Designing a minibinder against a bacterial 7-alpha-hydroxysteroid dehydrogenase

The target was a bacterial 7-alpha-hydroxysteroid dehydrogenase, represented by this sequence: MNGSNHMKNKTLVISGATRGIGKAILYRFAQSGVNIAFTYNKNVEEANKIIEDVEQKYSIKAKAYPLNVLEPEQYTDLFKQIDADFDRVDFFISNAIIYGRSVVGDLRRLCD

The starting minibinder was: MFIWIRPGKLNPGEAIAENALIEFLDQKFKKMSKDEFADKLLEFAEIWWKNLDSGKPMTDEEFKKEMKKFFKQ

Folding the sequences together gives this model.
């Protein structure tokens, strides 16, 4: 791919991406040449299918990471793993937040 | 849901959940199909990245404000 594709080789991090809106977003970004780091909770089989599918169809890099949204301390380790596996992160979409008050509080303390 | 666009290395201090932005996007999501929302989100991300490439990085607050403006229609 060449020319006017400004999204190629950028990286998306997206949580909750094995079904629903997260999966739709993942595929749309992958179609544009965006590399994908995404999370799953329990459905590792679906995560693996997504990896194989987008890597074959769009020639992008994809990796899946387990994430339990009930344990917000996992985000620090998650981001460290992603930083080790990908050269850059350009987009972050948190689609899997179920209890935003608790997660927001913990993330804000870490961010300060 | 919250969305963050920033070039470079990701660290814990830059991953911020925002309840107000999440509520706004959730309202817009209810009015669209999943594919329509993904299309709009990619469109915004592509336009926004072109703007970032042409200038200086935006703050997280500036990004959230522009995202709300883009999806307000």

Every structure and binding outcome here was computed, and none was measured.

The first design made two binder mutations, I3L in the strand and L42F in helix 2. The old residues had no assignable partners, because the starting binder could not be placed reliably. The pair ranked better and became the incumbent. L3 rested on the target's I93, and F42 lay among its M7, R28, F29 and S32. An aromatic ring may have filled that patch better than leucine, though either mutation could have contributed.

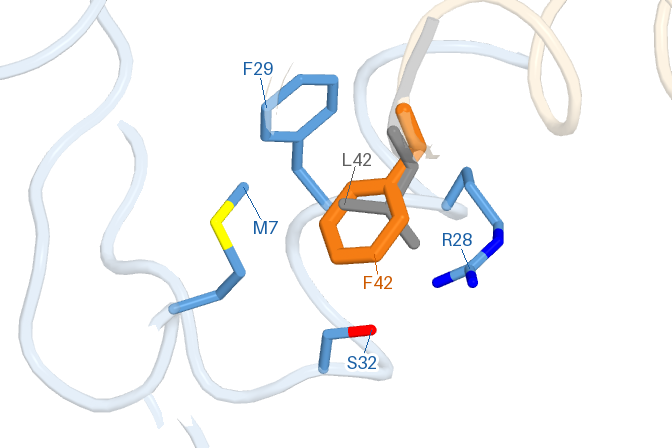
L42F is shown with target M7, R28, F29 and S32, with the old side chain gray, the new one orange and target residues blue. Dashes in these pictures mark polar contacts in a single prediction; the text goes by what most predictions agree on, which may be fewer bonds.

Next came F2N and F42R. The binder's F2 had touched target F92, S94 and V104, with a backbone hydrogen bond to S94, while F42 occupied the patch we just met. This design ranked far worse and had no dependable pose. Trading two rings for polar side chains probably removed important hydrophobic contact.

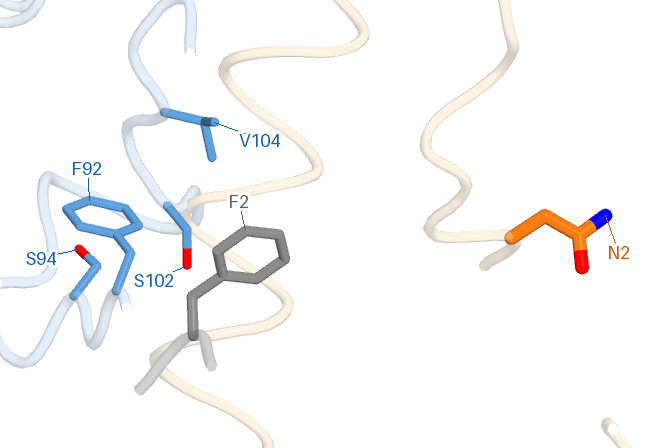
F2N is overlaid on the earlier pose beside target F92, S94 and V104.

The third design combined R6T, at a loop residue whose backbone bonded to target D90, with L41I, which lay against target I25. It was a better predicted binder, and both mutations were kept. In a shifted pose, I41 still met I25 and T6 only grazed the target, but binder W4 and I5 gained backbone hydrogen bonds to target I93 and F92, and binder W48 reached target F91. Improved strand pairing may have outweighed contacts lost by the binder's M1 and F37.

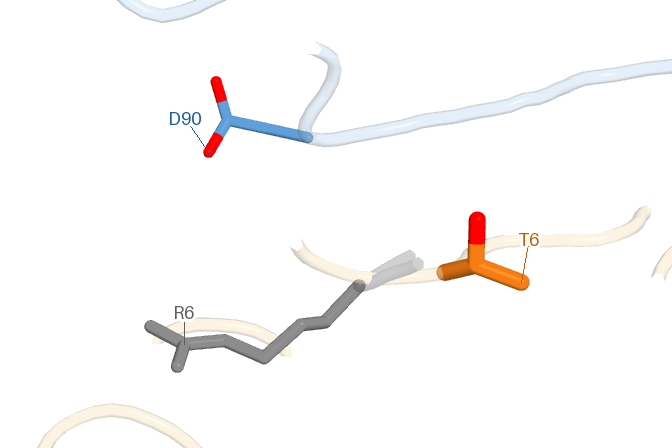
R6T is shown beside target D90.

Now consider F2Q, L10I, I41T and A45D. On the target, F2 had touched S94, L10 had touched F79, I41 had met I25, and A45 had sat against F29 and F91. The result was a much poorer predicted binder that could not be placed reliably. A charged aspartate against two aromatic rings was a plausible culprit, but it was one change among four.

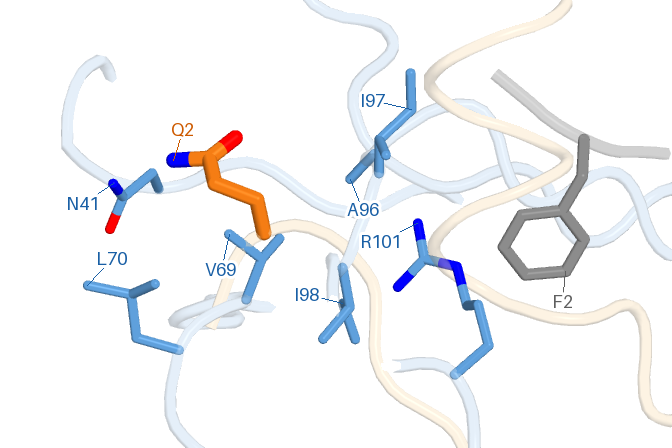
F2Q is overlaid on the earlier pose near target A96, I97, I98 and R101.

L10F and A15V enlarged two loop residues, the first resting on target F79 and the second lacking a steady partner. The ranking hardly moved, so the incumbent stayed. F10 kept the F79 contact, and V15 packed against and hydrogen-bonded to target R108. Binder W4, however, lost its hold on target F92 and I93, perhaps cancelling the gain.

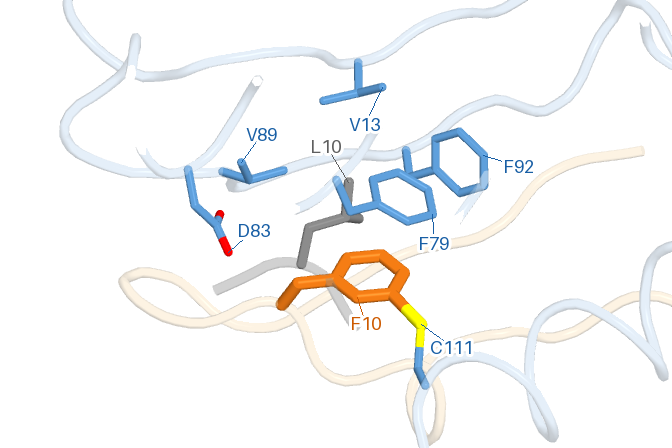
L10F is shown with target F79, D83, V89 and F92.

The sixth design carried L3V, L10R, F37L and W49E. The first three positions had touched target I93, F79 and I21, respectively, and W49 had covered target K10 and F91. Together they were predicted to diminish binding. The pose moved, R10 had no steady partner, and binder W4 and W48 lost contacts. E49 formed a salt bridge with K10 but also approached the target's negatively charged D90, which may have offset that attraction.

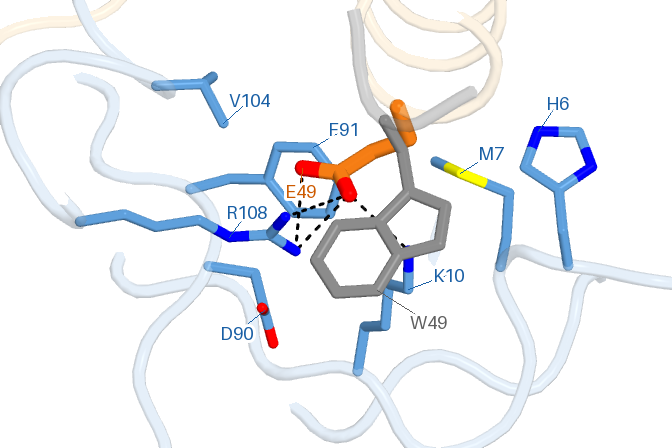
W49E is shown with target M7, K10, D90 and F91.

Then came I5V, A38Q, E46K and D60I. I5 had touched target F91 and paired with the backbone of F92, A38 had nestled against target A24 and I25, E46 had met target M7, and D60 had no regular partner. This design ranked far worse, with no trustworthy placement. Glutamine may have been too large for the space that alanine occupied between the helices.

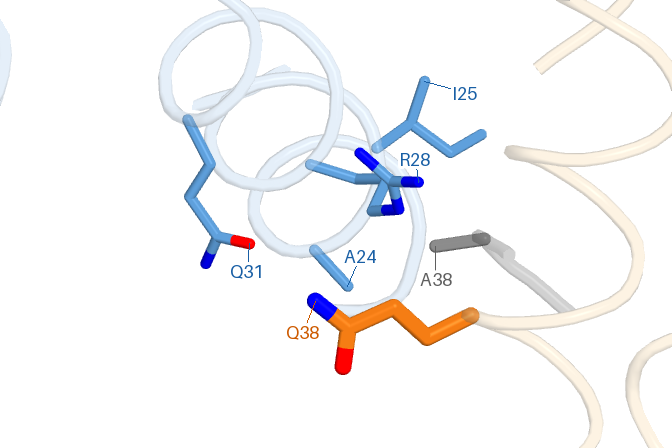
A38Q is overlaid on the earlier pose beside target A24, I25 and R28.

The eighth design introduced L10Q, D39A, F42R and D60L. L10 had rested on target F79, D39 had formed a salt bridge with target R28, F42 had lain against that same arginine and its neighbours, and D60 had no stable contact. Predicted binding fell sharply, and no reliable pose emerged. Removing an acid while adding a positive charge near R28 could have turned attraction into repulsion.

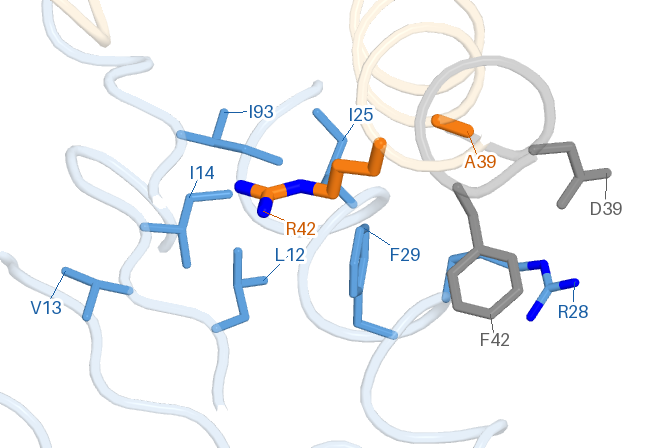
F42R and D39A are overlaid on the earlier pose near target I25, R28 and F29.

What about F2I, W4I, P7N and A15F? F2 had touched target S94, W4 had engaged target F92 and I93, P7 had brushed target V89 and D90, and A15 had no steady partner. The design ranked about level with the incumbent and was not kept. I2 and I4 made backbone hydrogen bonds to S94 and F92, consistent with isoleucine's preference for strands. F15 reached target L107, but binder W48 left target F91, so gains and losses may have balanced.

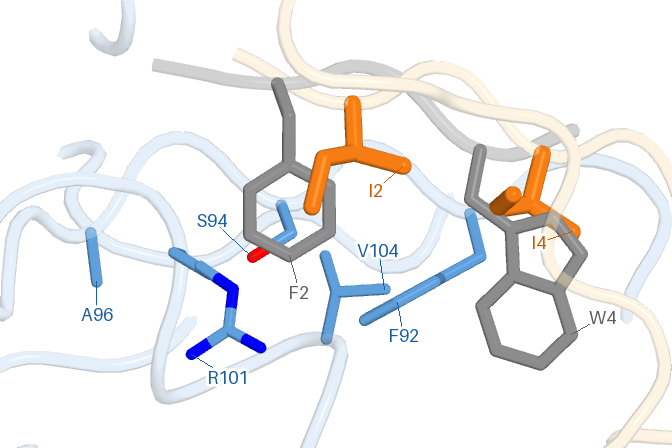
F2I and W4I are shown with target F92, S94 and V104.

The tenth design paired I16H, at a loop residue lying against target R108, with D39V, at the salt bridge to target R28. It ranked far worse. In the altered pose, H16 had no lasting contact, V39 only skimmed R28, and binder W4 lost its backbone bond to target I93. Valine cannot pair with a charge, which probably explained part of the decline.

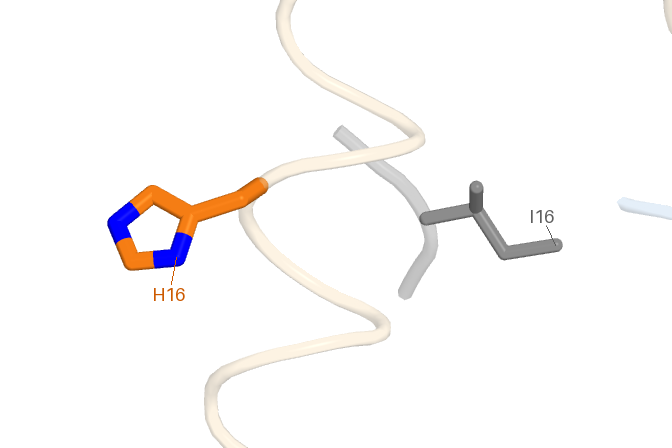
I16H is shown with the old binder overlaid on the new pose and no target residue near enough to draw.

W4I returned alongside W49L and S54A. W4 had lain on target F92 and bonded to I93, W49 had covered target K10 and F91, and S54 had no steady contact. These mutations were predicted to boost binding, and all entered the incumbent. I4 both touched F92 and paired with its backbone, L49 added target H6 to its predecessor's partners, and A54 stayed unengaged. Smaller hydrophobic residues may have fitted more neatly, although W4I had brought no net gain in its earlier combination.

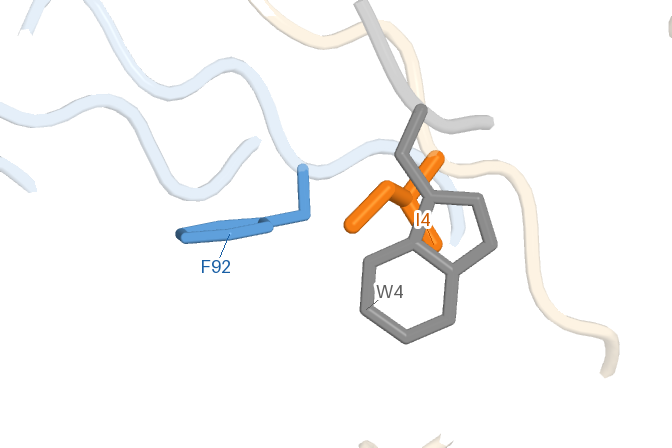
W4I is shown beside target F92, with the old binder overlaid on the new pose.

The twelfth design made F42L and A45K in helix 2. F42 had contacted target M7, R28, F29 and S32, and A45 had faced target F29 and F91. This was a far poorer predicted binder, without a dependable pose. Leucine may have underfilled the first site, while a long, charged lysine probably suited the second no better than aspartate had.

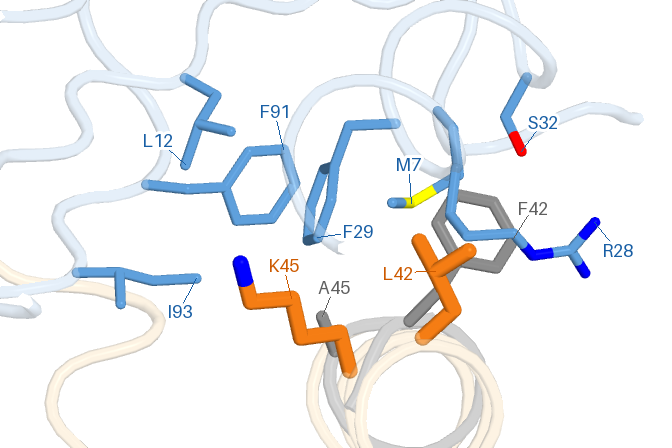
F42L and A45K are shown with target M7, R28, F29, S32 and F91.

G8E, N19H and F42E followed. G8 had made a backbone hydrogen bond to target V89, N19 had grazed target R101, and F42 had held its usual patch. The ranking dropped steeply, and the binder's position became uncertain. Losing the ring was a likely cause, though replacing a flexible glycine could also have strained the loop.

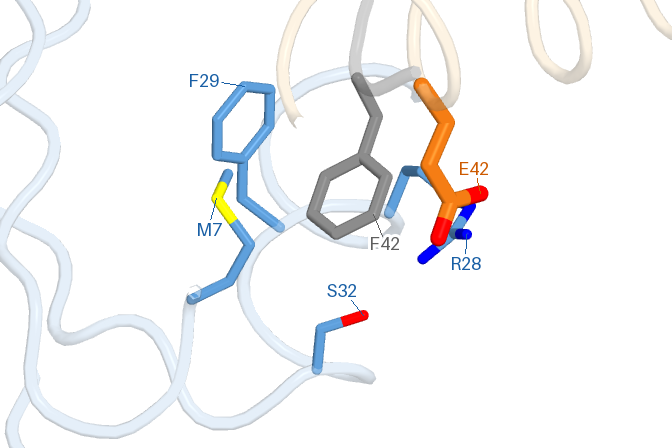
F42E is overlaid on the earlier pose among target M7, R28, F29 and S32.

The fourteenth design contained F2I, K9I, A15E and W48V. F2 had bonded to target S94 and touched I97, K9 had brushed target D83 and V89, A15 had no steady partner, and W48 had leaned on target F91. It ranked worse. I2 now bonded to target D90 and touched F91, the other three new residues made no lasting contact, and binder L3, I5 and L10 lost their packing. The strand appeared to have slipped, perhaps helped by the room the tryptophan left.

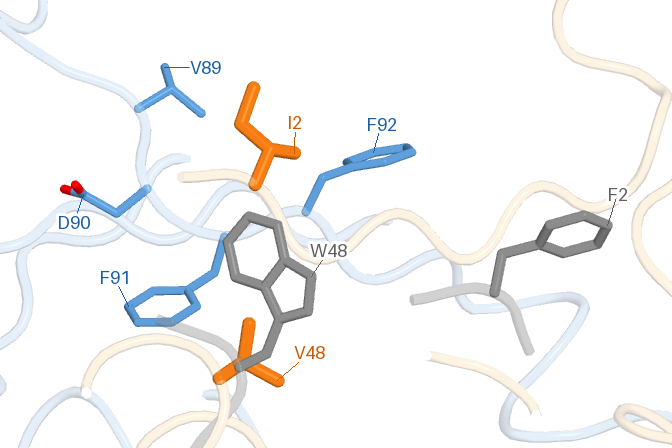
F2I and W48V are shown with target V89, D90, F91 and F92, with the old binder overlaid on the new pose.

Next were M1L, I5V, F29A and K72N. On the binder, M1 had skimmed target S94 and I97, I5 had rested on target F91, F29 had met target I21, and K72 had no regular contact. This design ranked better and became the incumbent. The pose shifted, yet L1, V5 and A29 touched the target only lightly, and N72 had no steady partner. The contacts did not explain the improvement.

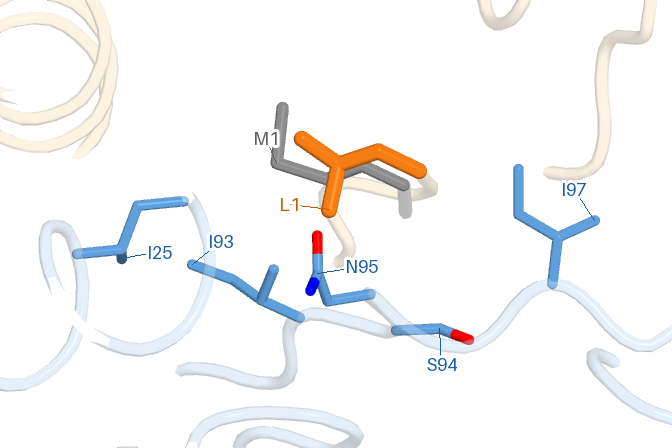
M1L is shown with target I93, S94, N95 and I97, with the old binder overlaid on the new pose.

The sixteenth design brought F2S, L3M, A15Y and F42E. F2 had paired with the backbone of target S94, L3 had brushed target F92 and I93, A15 had grazed target R108, and F42 had remained in its patch. Predicted binding was greatly diminished. In a changed pose, S2 lost the S94 bond, M3 bonded to the F92 backbone, and Y15 had no stable partner. E42 made a salt bridge with target R28 and a hydrogen bond to target S32, but these apparently could not make up for the lost rings and altered pairing.

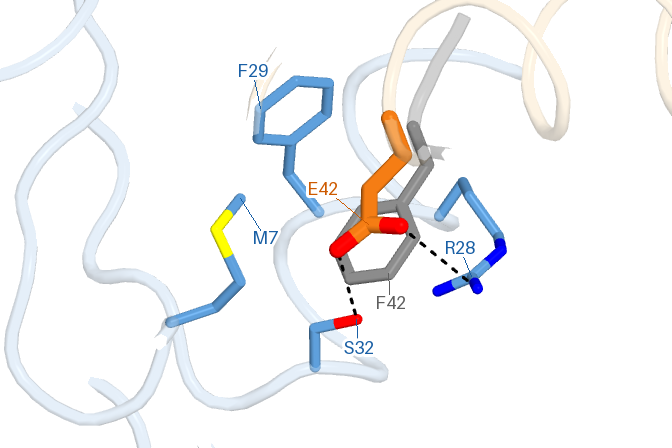
F42E is shown with target M7, R28, F29 and S32.

The best design overall was therefore the fifteenth, which ranked far better than the start and had a confidently predicted interface. It carried M1L, I3L, W4I, I5V, R6T, F29A, L41I, L42F, W49L, S54A and K72N, giving this sequence: LFLIVTPGKLNPGEAIAENALIEFLDQKAKKMSKDEFADKIFEFAEIWLKNLDAGKPMTDEEFKKEMKKFFNQ

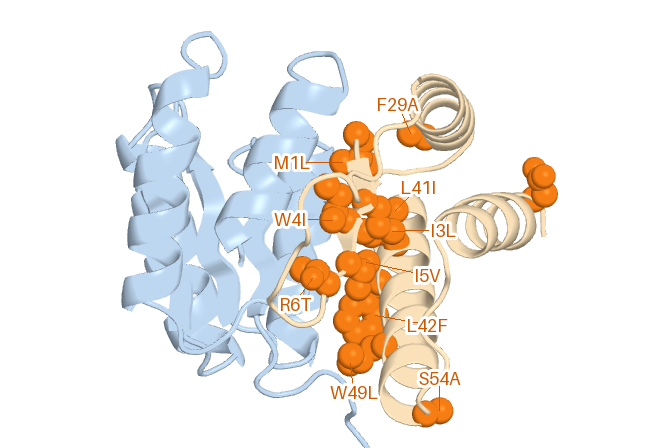
The final complex is shown with the target pale blue, the binder pale orange and side chains that differ from the start as orange spheres.

So what did this target want? Mutations always came in groups, so the lessons for single positions remain inferences. The predictions favored a short binder strand with hydrophobic residues at positions 2 and 4, their backbones paired with target S94 and F92. They also favored a largely hydrophobic face on helix 2, centred on an aromatic F42 against target M7, R28, F29 and S32. Around it, binder F37 and I41 covered target I21 and I25, small alanines sat at 38 and 45, and binder W48 and L49 met target F91. At the edges, an acidic D39 paired with target R28, binder K34 and E46 touched target I21 and M7, and binder K50 and D53 engaged target H6.

The predictions argued against polar residues at binder position 2, bulk or charge at 38 and 45, removing the acid at 39, and shrinking W48. Above all, they favored keeping F42: every design that replaced it ranked far worse, even when the replacement made a new salt bridge.